Interviewer: The target is a PH domain-containing protein from Zymoseptoria tritici, with this sequence: MASLRDDHESKPSLSAMFSNFTSADVTKWLENMEALLIQAQGYLMDSITTPDQHTQAEQRQMQDANQKFKLAKIAAARAGYLPGGEPDGRSQAELHQEMVELLEQLMTTIMLVSETAQVRRVAMVGSRSDGK

The starting design is a minibinder of 66 residues: SLAERYDRLAEEYLAAAERESDPERRRKLVRKAVIVRPMRDLEAAGDGPARPLIEYLRKALEGEER

Predicted starting complex, target first:
């Protein structure tokens, strides 16, 4: 049996979505993702209301998200979608696949940053119920 | 507009999360709001490359509702 489980995840595939994208399309995609990242980080920073509610894990999340964005831009440049990329001997298909994987990781990271901020905010509302 | 409908939906998920006492159910409500907010922003942007991002997020939201 080639497929044993009925349980399939309806996960989107960015690879198929990018098959006909131009450099302009990838550029705009990255601009949209950068805007989402900046907004998510702003939500996280706004959720830090006292210094001792500790931000070490949150700061690491923000740093990781920034690094993922940088790596995605580098991968897009190496794949020929942004200027300044230097090929590293890999085929175009390999470079494209690396770019797609990094873009998926970036979106996941952006959503995780946002989730962290909102979980903290919701928990803060509950702890203030008696004091206003 | 569709962007405004997404905005209201995200606020509804967050309001429900504020009322939810079970941490796991609360986290799931927050996650739904986190998925819907980017859909609002991308719908408001209205450009062609935003459509695949919206579809990616729509499928992620469907996964959370199952």
């Amino acid at each position: 049996m080639a497929s044993l489980r009925d349980d399939h995840e309806s996960k989107p595939s960015l690879s198929a979505m990018f098959s006909n994208f131009t450099s302009a399309d990838v550029t705009k995609w990255l601009e949209n993702m950068e805007a989402l990242l900046i907004q998510a980080q702003g939500y996280l920073m706004d959720s830090i209301t006292t210094p001792d509610q500790h931000t070490q894990a949150e700061q690491r999340q923000m740093q990781d998200a920034n690094q993922k964005f940088k790596l995605a831009k580098i991968a897009a440049a190496r794949a020929g979608y942004l200027p300044g990329g230097e090929p590293d001997g890999r085929s175009q298909a390999e470079l494209h696949q690396e770019m797609v994987e990094l873009l998926e990781q970036l979106m996941t990271t952006i959503m995780l940053v946002s989730e962290t901020a909102q979980v903290r905010r919701v928990a803060m509302v509950g702890s203030r119920s008696d004091g206003k | 507009s569709l962007a405004e409908r997404y905005d209201r939906l995200a606020e509804e998920y967050l309001a429900a999360a504020e009322r939810e006492s079970d941490p796991e159910r609360r986290r799931k409500l927050v996650r739904k709001a986190v998925i819907v907010r980017p859909m609002r922003d991308l719908e408001a942007a209205g450009d062609g490359p935003a459509r695949p991002l919206i579809e990616y997020l729509r499928k992620a939201l469907e996964g959370e509702e199952r």

Where does it sit?

Designer: On a mostly helical surface. Binder helix 2 runs from target V122 and E115 past M111 to L36 and N32, with helix 1 touching the V122 end. The following binder loop meets target K28 and N32, and helix 3 covers a hydrophobic patch including target L14, F21, W29 and M107. All structures and outcomes here are computed predictions, with nothing measured in a lab.

Interviewer: The first trial is D41F+Y56F. Binder D41 hydrogen-bonds to target Q39, and binder Y56 lies against target P12, L14 and M107. Does the pair help or hurt?

Designer: It hurts badly in the prediction, so the starting design stays. The variant cannot be placed reliably on the target, leaving no new contacts to interpret. The added ring at 41 or the missing hydroxyl at 56 could be responsible.

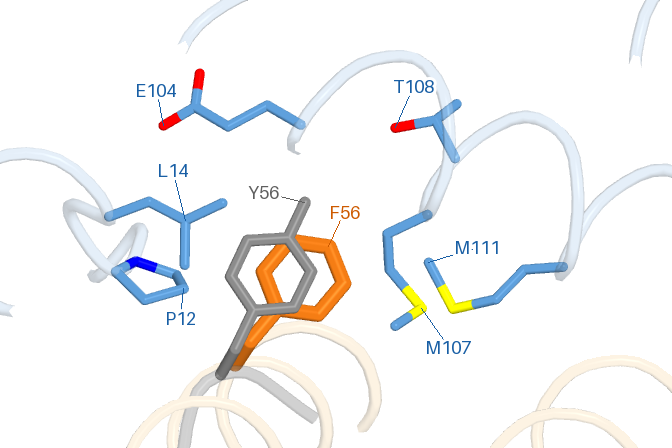
Y56F, with the variant overlaid on the earlier pose, shows the old side chain in gray, the new in orange, and target residues including P12, L14 and M107 in blue. Dashes in these pictures mark polar contacts in a single prediction; the text follows the consensus of the predictions, so the two can differ.

Interviewer: Binder P38 touches target L36, while binder A60 has no steady partner. With P38F+A60L, would the complex be more or less stable?

Designer: More stable, as modelled, and this becomes the best design so far. F38 reaches target L36, Q39, I110 and M111, and L60 meets target P12, although binder helix 1 loses some contact. Both edits plausibly bury more hydrophobic surface, and removing proline may suit the helix, but their contributions cannot be separated.

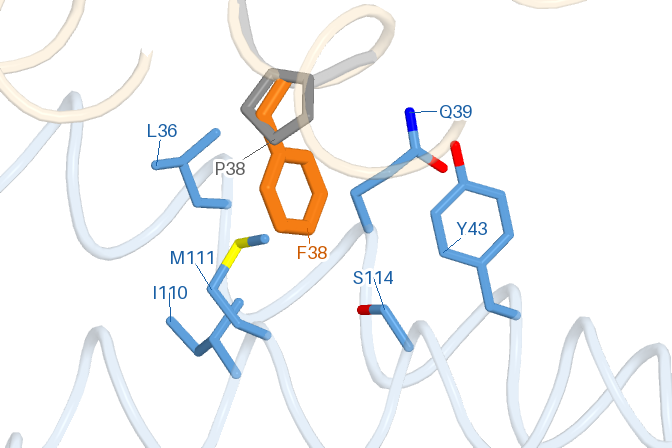
P38F is shown with target L36, Q39, I110 and M111.

Interviewer: Binder R31 forms a salt bridge with target E115, and binder L42 rests on target N32 and L36. Should R31H+L42Y go into affinity maturation?

Designer: No; it is predicted to undermine binding. H31 hydrogen-bonds to target E115, and Y42 adds target M33. Trading a salt bridge for a mostly neutral histidine may cost more than the new contacts repay, though the tyrosine could also be at fault.

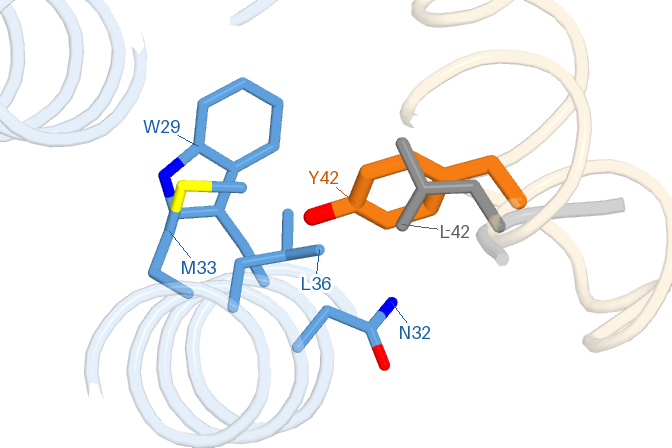
L42Y is shown with target W29, N32, M33 and L36.

Interviewer: Binder V34 sits against target M111 and S114. Does V34N help or hurt?

Designer: It hurts predicted binding. N34 keeps target S114 but loses M111. A polar amide is probably a poorer neighbor for methionine than valine's methyl groups are.

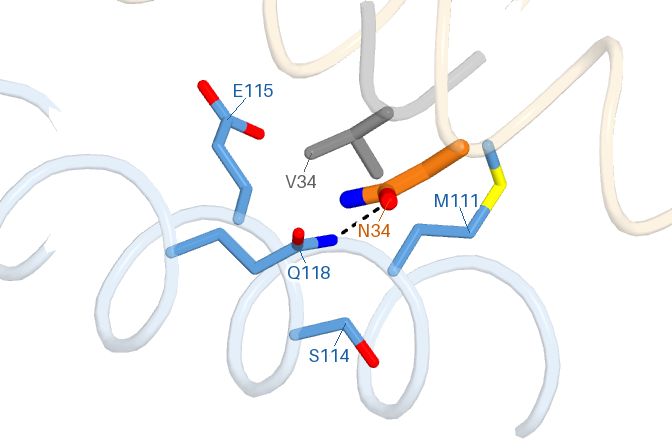
V34N is shown with target M111, S114, E115 and Q118.

Interviewer: Binder E18, on helix 1, leans on target V122. Would E18D make the complex more or less stable?

Designer: Less stable, by the prediction. D18 only grazes target V122, though binder L60 picks up target M111. The charge is unchanged, so the likely cost is shorter reach, or aspartate's weaker preference for helices.

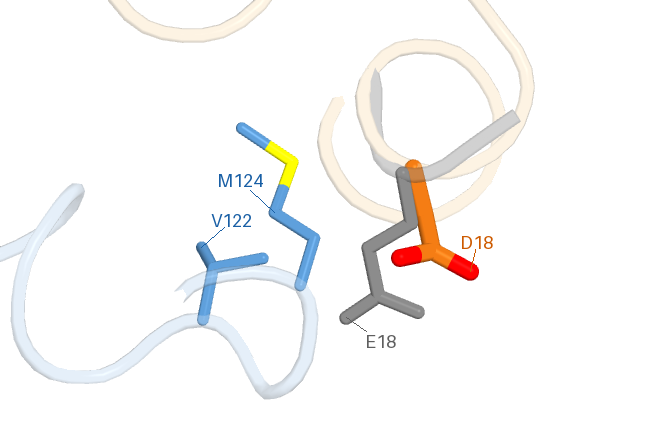
E18D is shown near target V122 and M124, with the old binder overlaid on the new pose.

Interviewer: Binder R27 makes a salt bridge to target E115, hydrogen-bonds to target T116 and touches target V119. Binder R37 brushes target Y43 and Q118, and binder R66 has no steady contact. Is R27E+R37K+R66Y worth taking into maturation?

Designer: No; binding is expected to weaken. E27 puts a negative charge beside target E115, while K37 and Y66 find no lasting partner. Turning attraction into repulsion is the likeliest cause, although this trial does not isolate it.

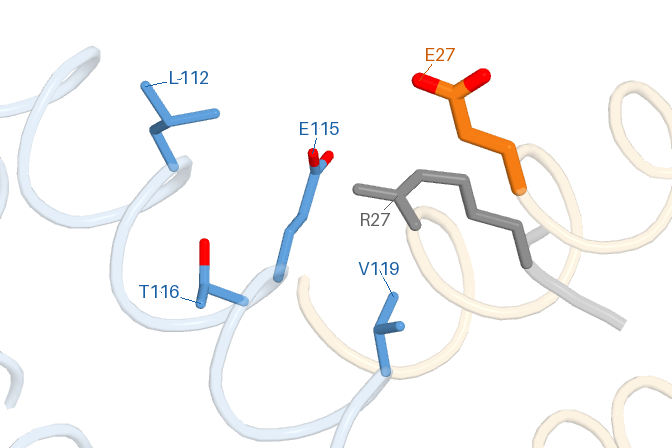
R27E is shown with target E115, T116 and V119.

Interviewer: Binder R37 still only skims the target, binder P52 touches target M17, and binder K59 touches target P12. Does R37A+P52A+K59V help or hurt?

Designer: It helps in the prediction, and all three edits join the best design so far. A37 has no steady contact, A52 meets target F21 and W29, and V59 just reaches target P12. Binder F38 also gains target S114, and binder L60 gains target M111. Alanines may favor the helices and let neighboring residues settle closer, but the credit belongs to the set.

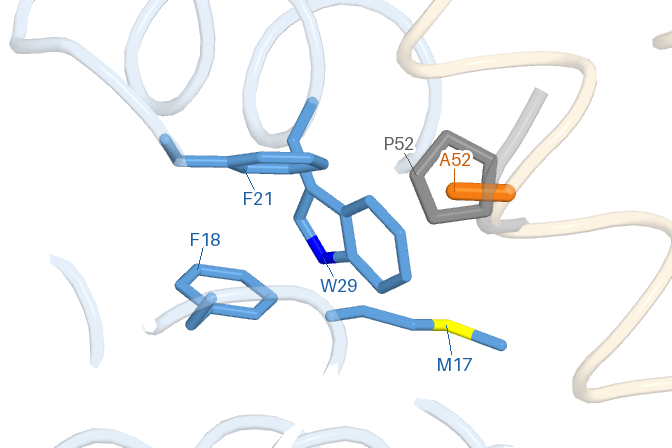
P52A is shown with target M17, F18, F21 and W29.

Interviewer: Binder E18 contacts target V122, and binder V34 now contacts target M111, S114 and E115. With E18V+V34L, is the complex more or less stable?

Designer: Less stable, as computed. V18 shifts to target V125, and L34 exchanges target M111 for Q118. Binder F38 loses target M107 and S114, and binder L60 loses target M111. Leucine may fit this spot less neatly and disturb nearby packing, though the edit at 18 could contribute.

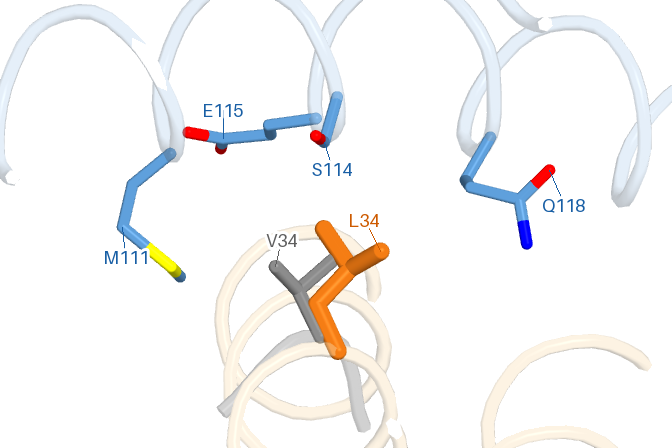
V34L is shown with target M111, S114, E115 and Q118.

Interviewer: Binder R31 pairs with target E115. Binder P49 nestles among target F21, D25, K28 and W29, and binder Y56 among target L14, M17, E104 and M107. Should R31H+P49W+Y56M go forward?

Designer: No; predicted binding suffers greatly. H31 again replaces the salt bridge with a hydrogen bond. W49 hydrogen-bonds to target D25 but leaves target K28, and M56 lies against target P12, S13 and L14. Binder L42 and D47 both lose their links to target N32. The bulky tryptophan may displace the loop, but any of these edits could matter.

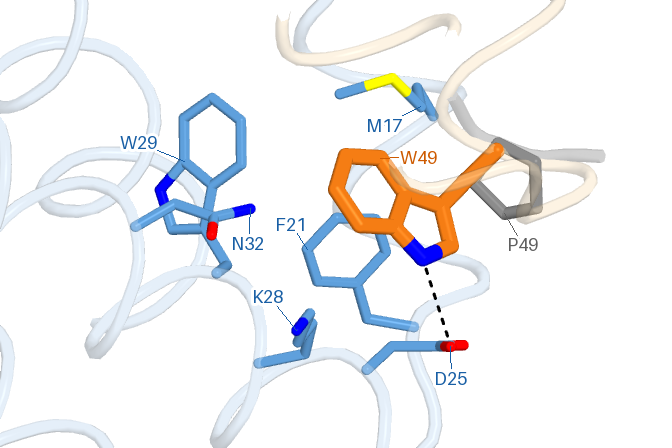
P49W is shown with target F21, D25, K28 and W29, with the old binder overlaid on the new pose.

Interviewer: Binder E62, on helix 3, has no steady target contact. Does E62R help or hurt?

Designer: Neither; the prediction is about the same, and E62 stays. R62 finds no partner either, which is probably why reversing this charge matters so little.

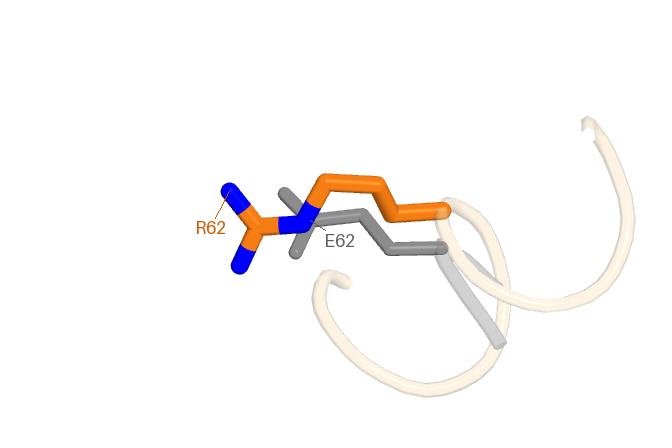
E62R is shown with no target residue near enough to draw.

Interviewer: Binder F38 touches target L36, M107, I110, M111 and S114. Binder D47 lies against target K28 and hydrogen-bonds to target N32. Would F38L+D47N leave the complex more or less stable?

Designer: Far less stable, as modelled. L38 makes only glancing contact with target L36, M107 and M111. N47 hardly reaches target K28, and the hydrogen bond is gone. Leucine probably underfills the ring's space, while neutral asparagine gives up the attraction to lysine, so two anchors may weaken together.

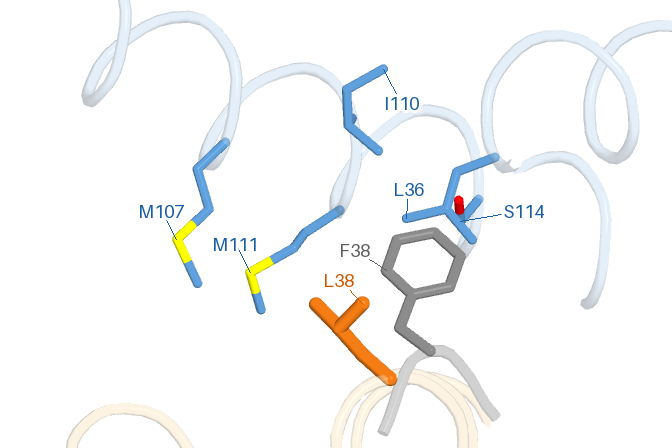
F38L is shown with target L36, M107, I110 and M111.

Interviewer: Binder D41 now only brushes target L36 and Q39. Does D41V belong in the maturation round?

Designer: Yes; it is predicted to boost binding and enters the best design so far. V41 sits against target A35 and L36, although binder F38 loses target M107 and S114. A compact hydrophobic side chain probably suits those nonpolar neighbors better than a carboxylate. The phenylalanine tried here may have been too large, but it came with another edit.

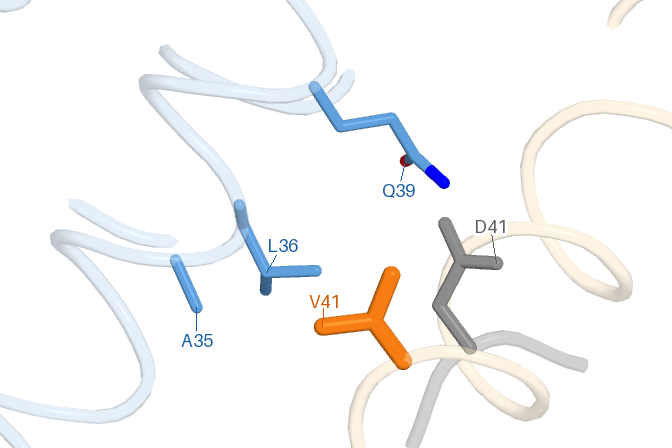
D41V is shown with target A35, L36 and Q39.

Interviewer: Binder V30 touches target E115, Q118, V119 and V122, binder R31 has its salt bridge, and binder V59 rests on target P12. Does V30I+R31Q+V59I help or hurt?

Designer: It hurts modelled binding. I30 loses target E115, Q31 touches that glutamate without a salt bridge, and I59 keeps target P12. Binder R27 and L53 also lose some packing. Each variant replacing R31 has fared worse, suggesting its charge matters, though none changes it alone.

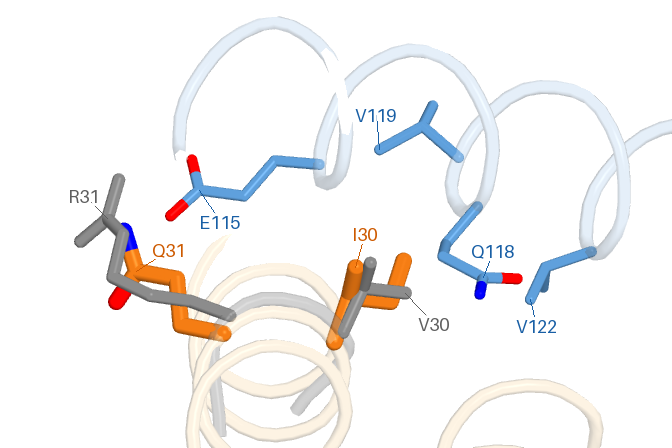
V30I+R31Q is shown with target E115, Q118, V119 and V122.

Interviewer: Binder A50 grazes target N32, binder L53 lies on target W29 and M107, and binder V59 on target P12. Would A50L+L53W+V59L give a more or less stable complex?

Designer: A less stable one, according to the prediction. L50 meets target F21, D25 and K28, and W53 spreads across the hydrophobic patch, adding target residues such as L14, F18 and F21. But L59 loses steady contact, binder D47 loses its hydrogen bond to target N32, and binder P49 leaves target K28. The extra bulk may buy contacts at the expense of the loop's fit.

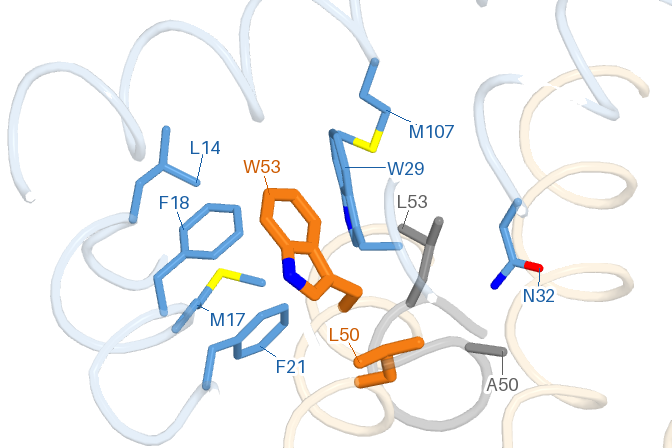
A50L+L53W is shown with target L14, F18, F21, W29 and N32.

Interviewer: Binder A37 lightly touches target Q39 and Y43. Should A37V go into maturation?

Designer: No; it is expected to weaken binding. V37 makes fuller contact with both residues, so the contacts do not explain the result. Valine's lower helix preference is one possibility.

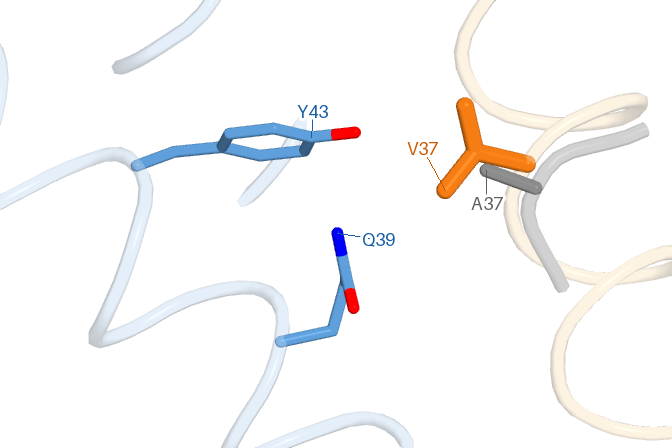
A37V is shown with target Q39 and Y43.

Interviewer: Binder R27 pairs with target E115 and touches target V119. Binder P49 sits among target F21, D25, K28 and W29, and binder L60 skims target M111. Does R27Y+P49Y+L60N help or hurt?

Designer: It hurts severely in the prediction, and no dependable binding arrangement emerges. Losing a salt bridge, crowding position 49 and making position 60 polar are all plausible causes.

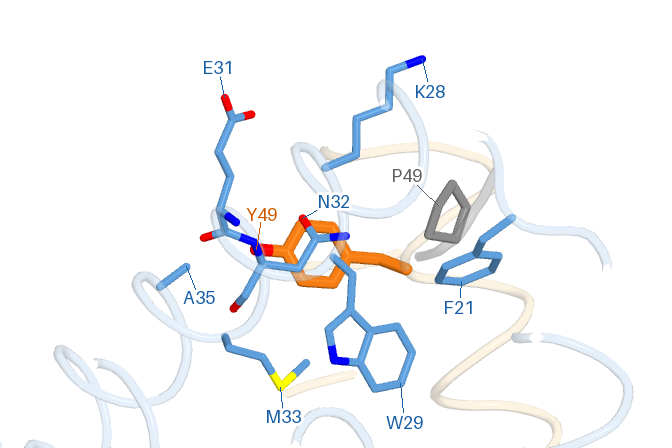
P49Y is shown near target F21, K28, W29 and N32, with the variant overlaid on the earlier pose.

Interviewer: Binder D47 touches target K28 and hydrogen-bonds to target N32. With D47A, would the complex be more or less stable?

Designer: Far less stable, as computed. A47 loses both contacts and only grazes target D25. Binder V41, P49 and Y56 also lose some packing, though binder L53 and L57 gain some. This single edit isolates the aspartate, which probably holds the loop, and the helices on either side, in position.

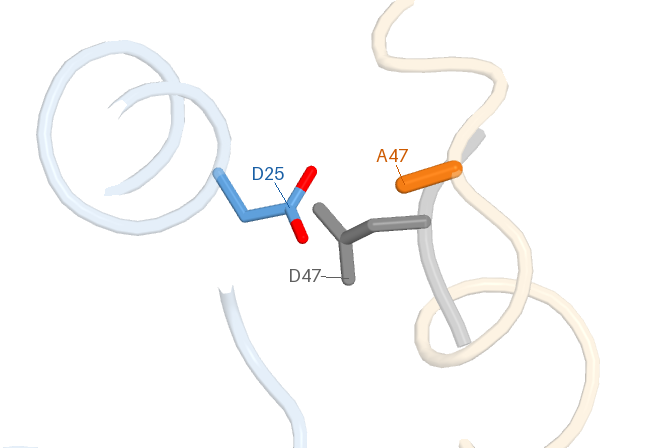
D47A is shown with target D25, with the old binder overlaid on the new pose.

Interviewer: Which design is best overall?

Designer: The one carrying R37A+P38F+D41V+P52A+K59V+A60L. It is predicted to be far better than the start, with a confidently modelled interface: SLAERYDRLAEEYLAAAERESDPERRRKLVRKAVIVAFMRVLEAAGDGPARALIEYLRVLLEGEER

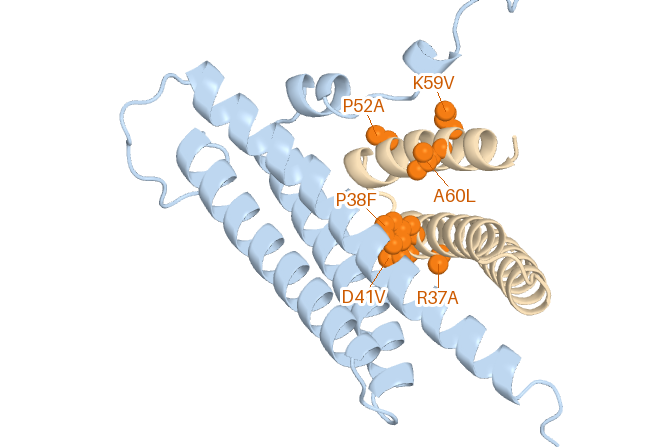
The whole final complex shows the target in pale blue and the binder in pale orange, with side chains that differ from the start as orange spheres.

Interviewer: What does this target want from a binder?

Designer: The predictions favor a hydrophobic middle between polar anchors. In the middle, they favor binder F38 against target L36, I110 and M111, flanked by compact valines at binder 34 and 41. On one side, binder D47 meets target K28 and N32, the anchor with the clearest evidence. On the other, binder R27 and R31 pair with target E115, though their support comes from combined edits, and binder E18 reaches target V122.

Along helix 3, the favored design lays P49, A52, L53, Y56 and V59 over the target's hydrophobic patch. At binder 37, alanine does better than valine. The predictions argue against shortening E18, putting asparagine at 34 or removing the aspartate at 47. Less certainly, they disfavor negative charge beside target E115 and large aromatics at binder 49 or 53, even where those add contacts.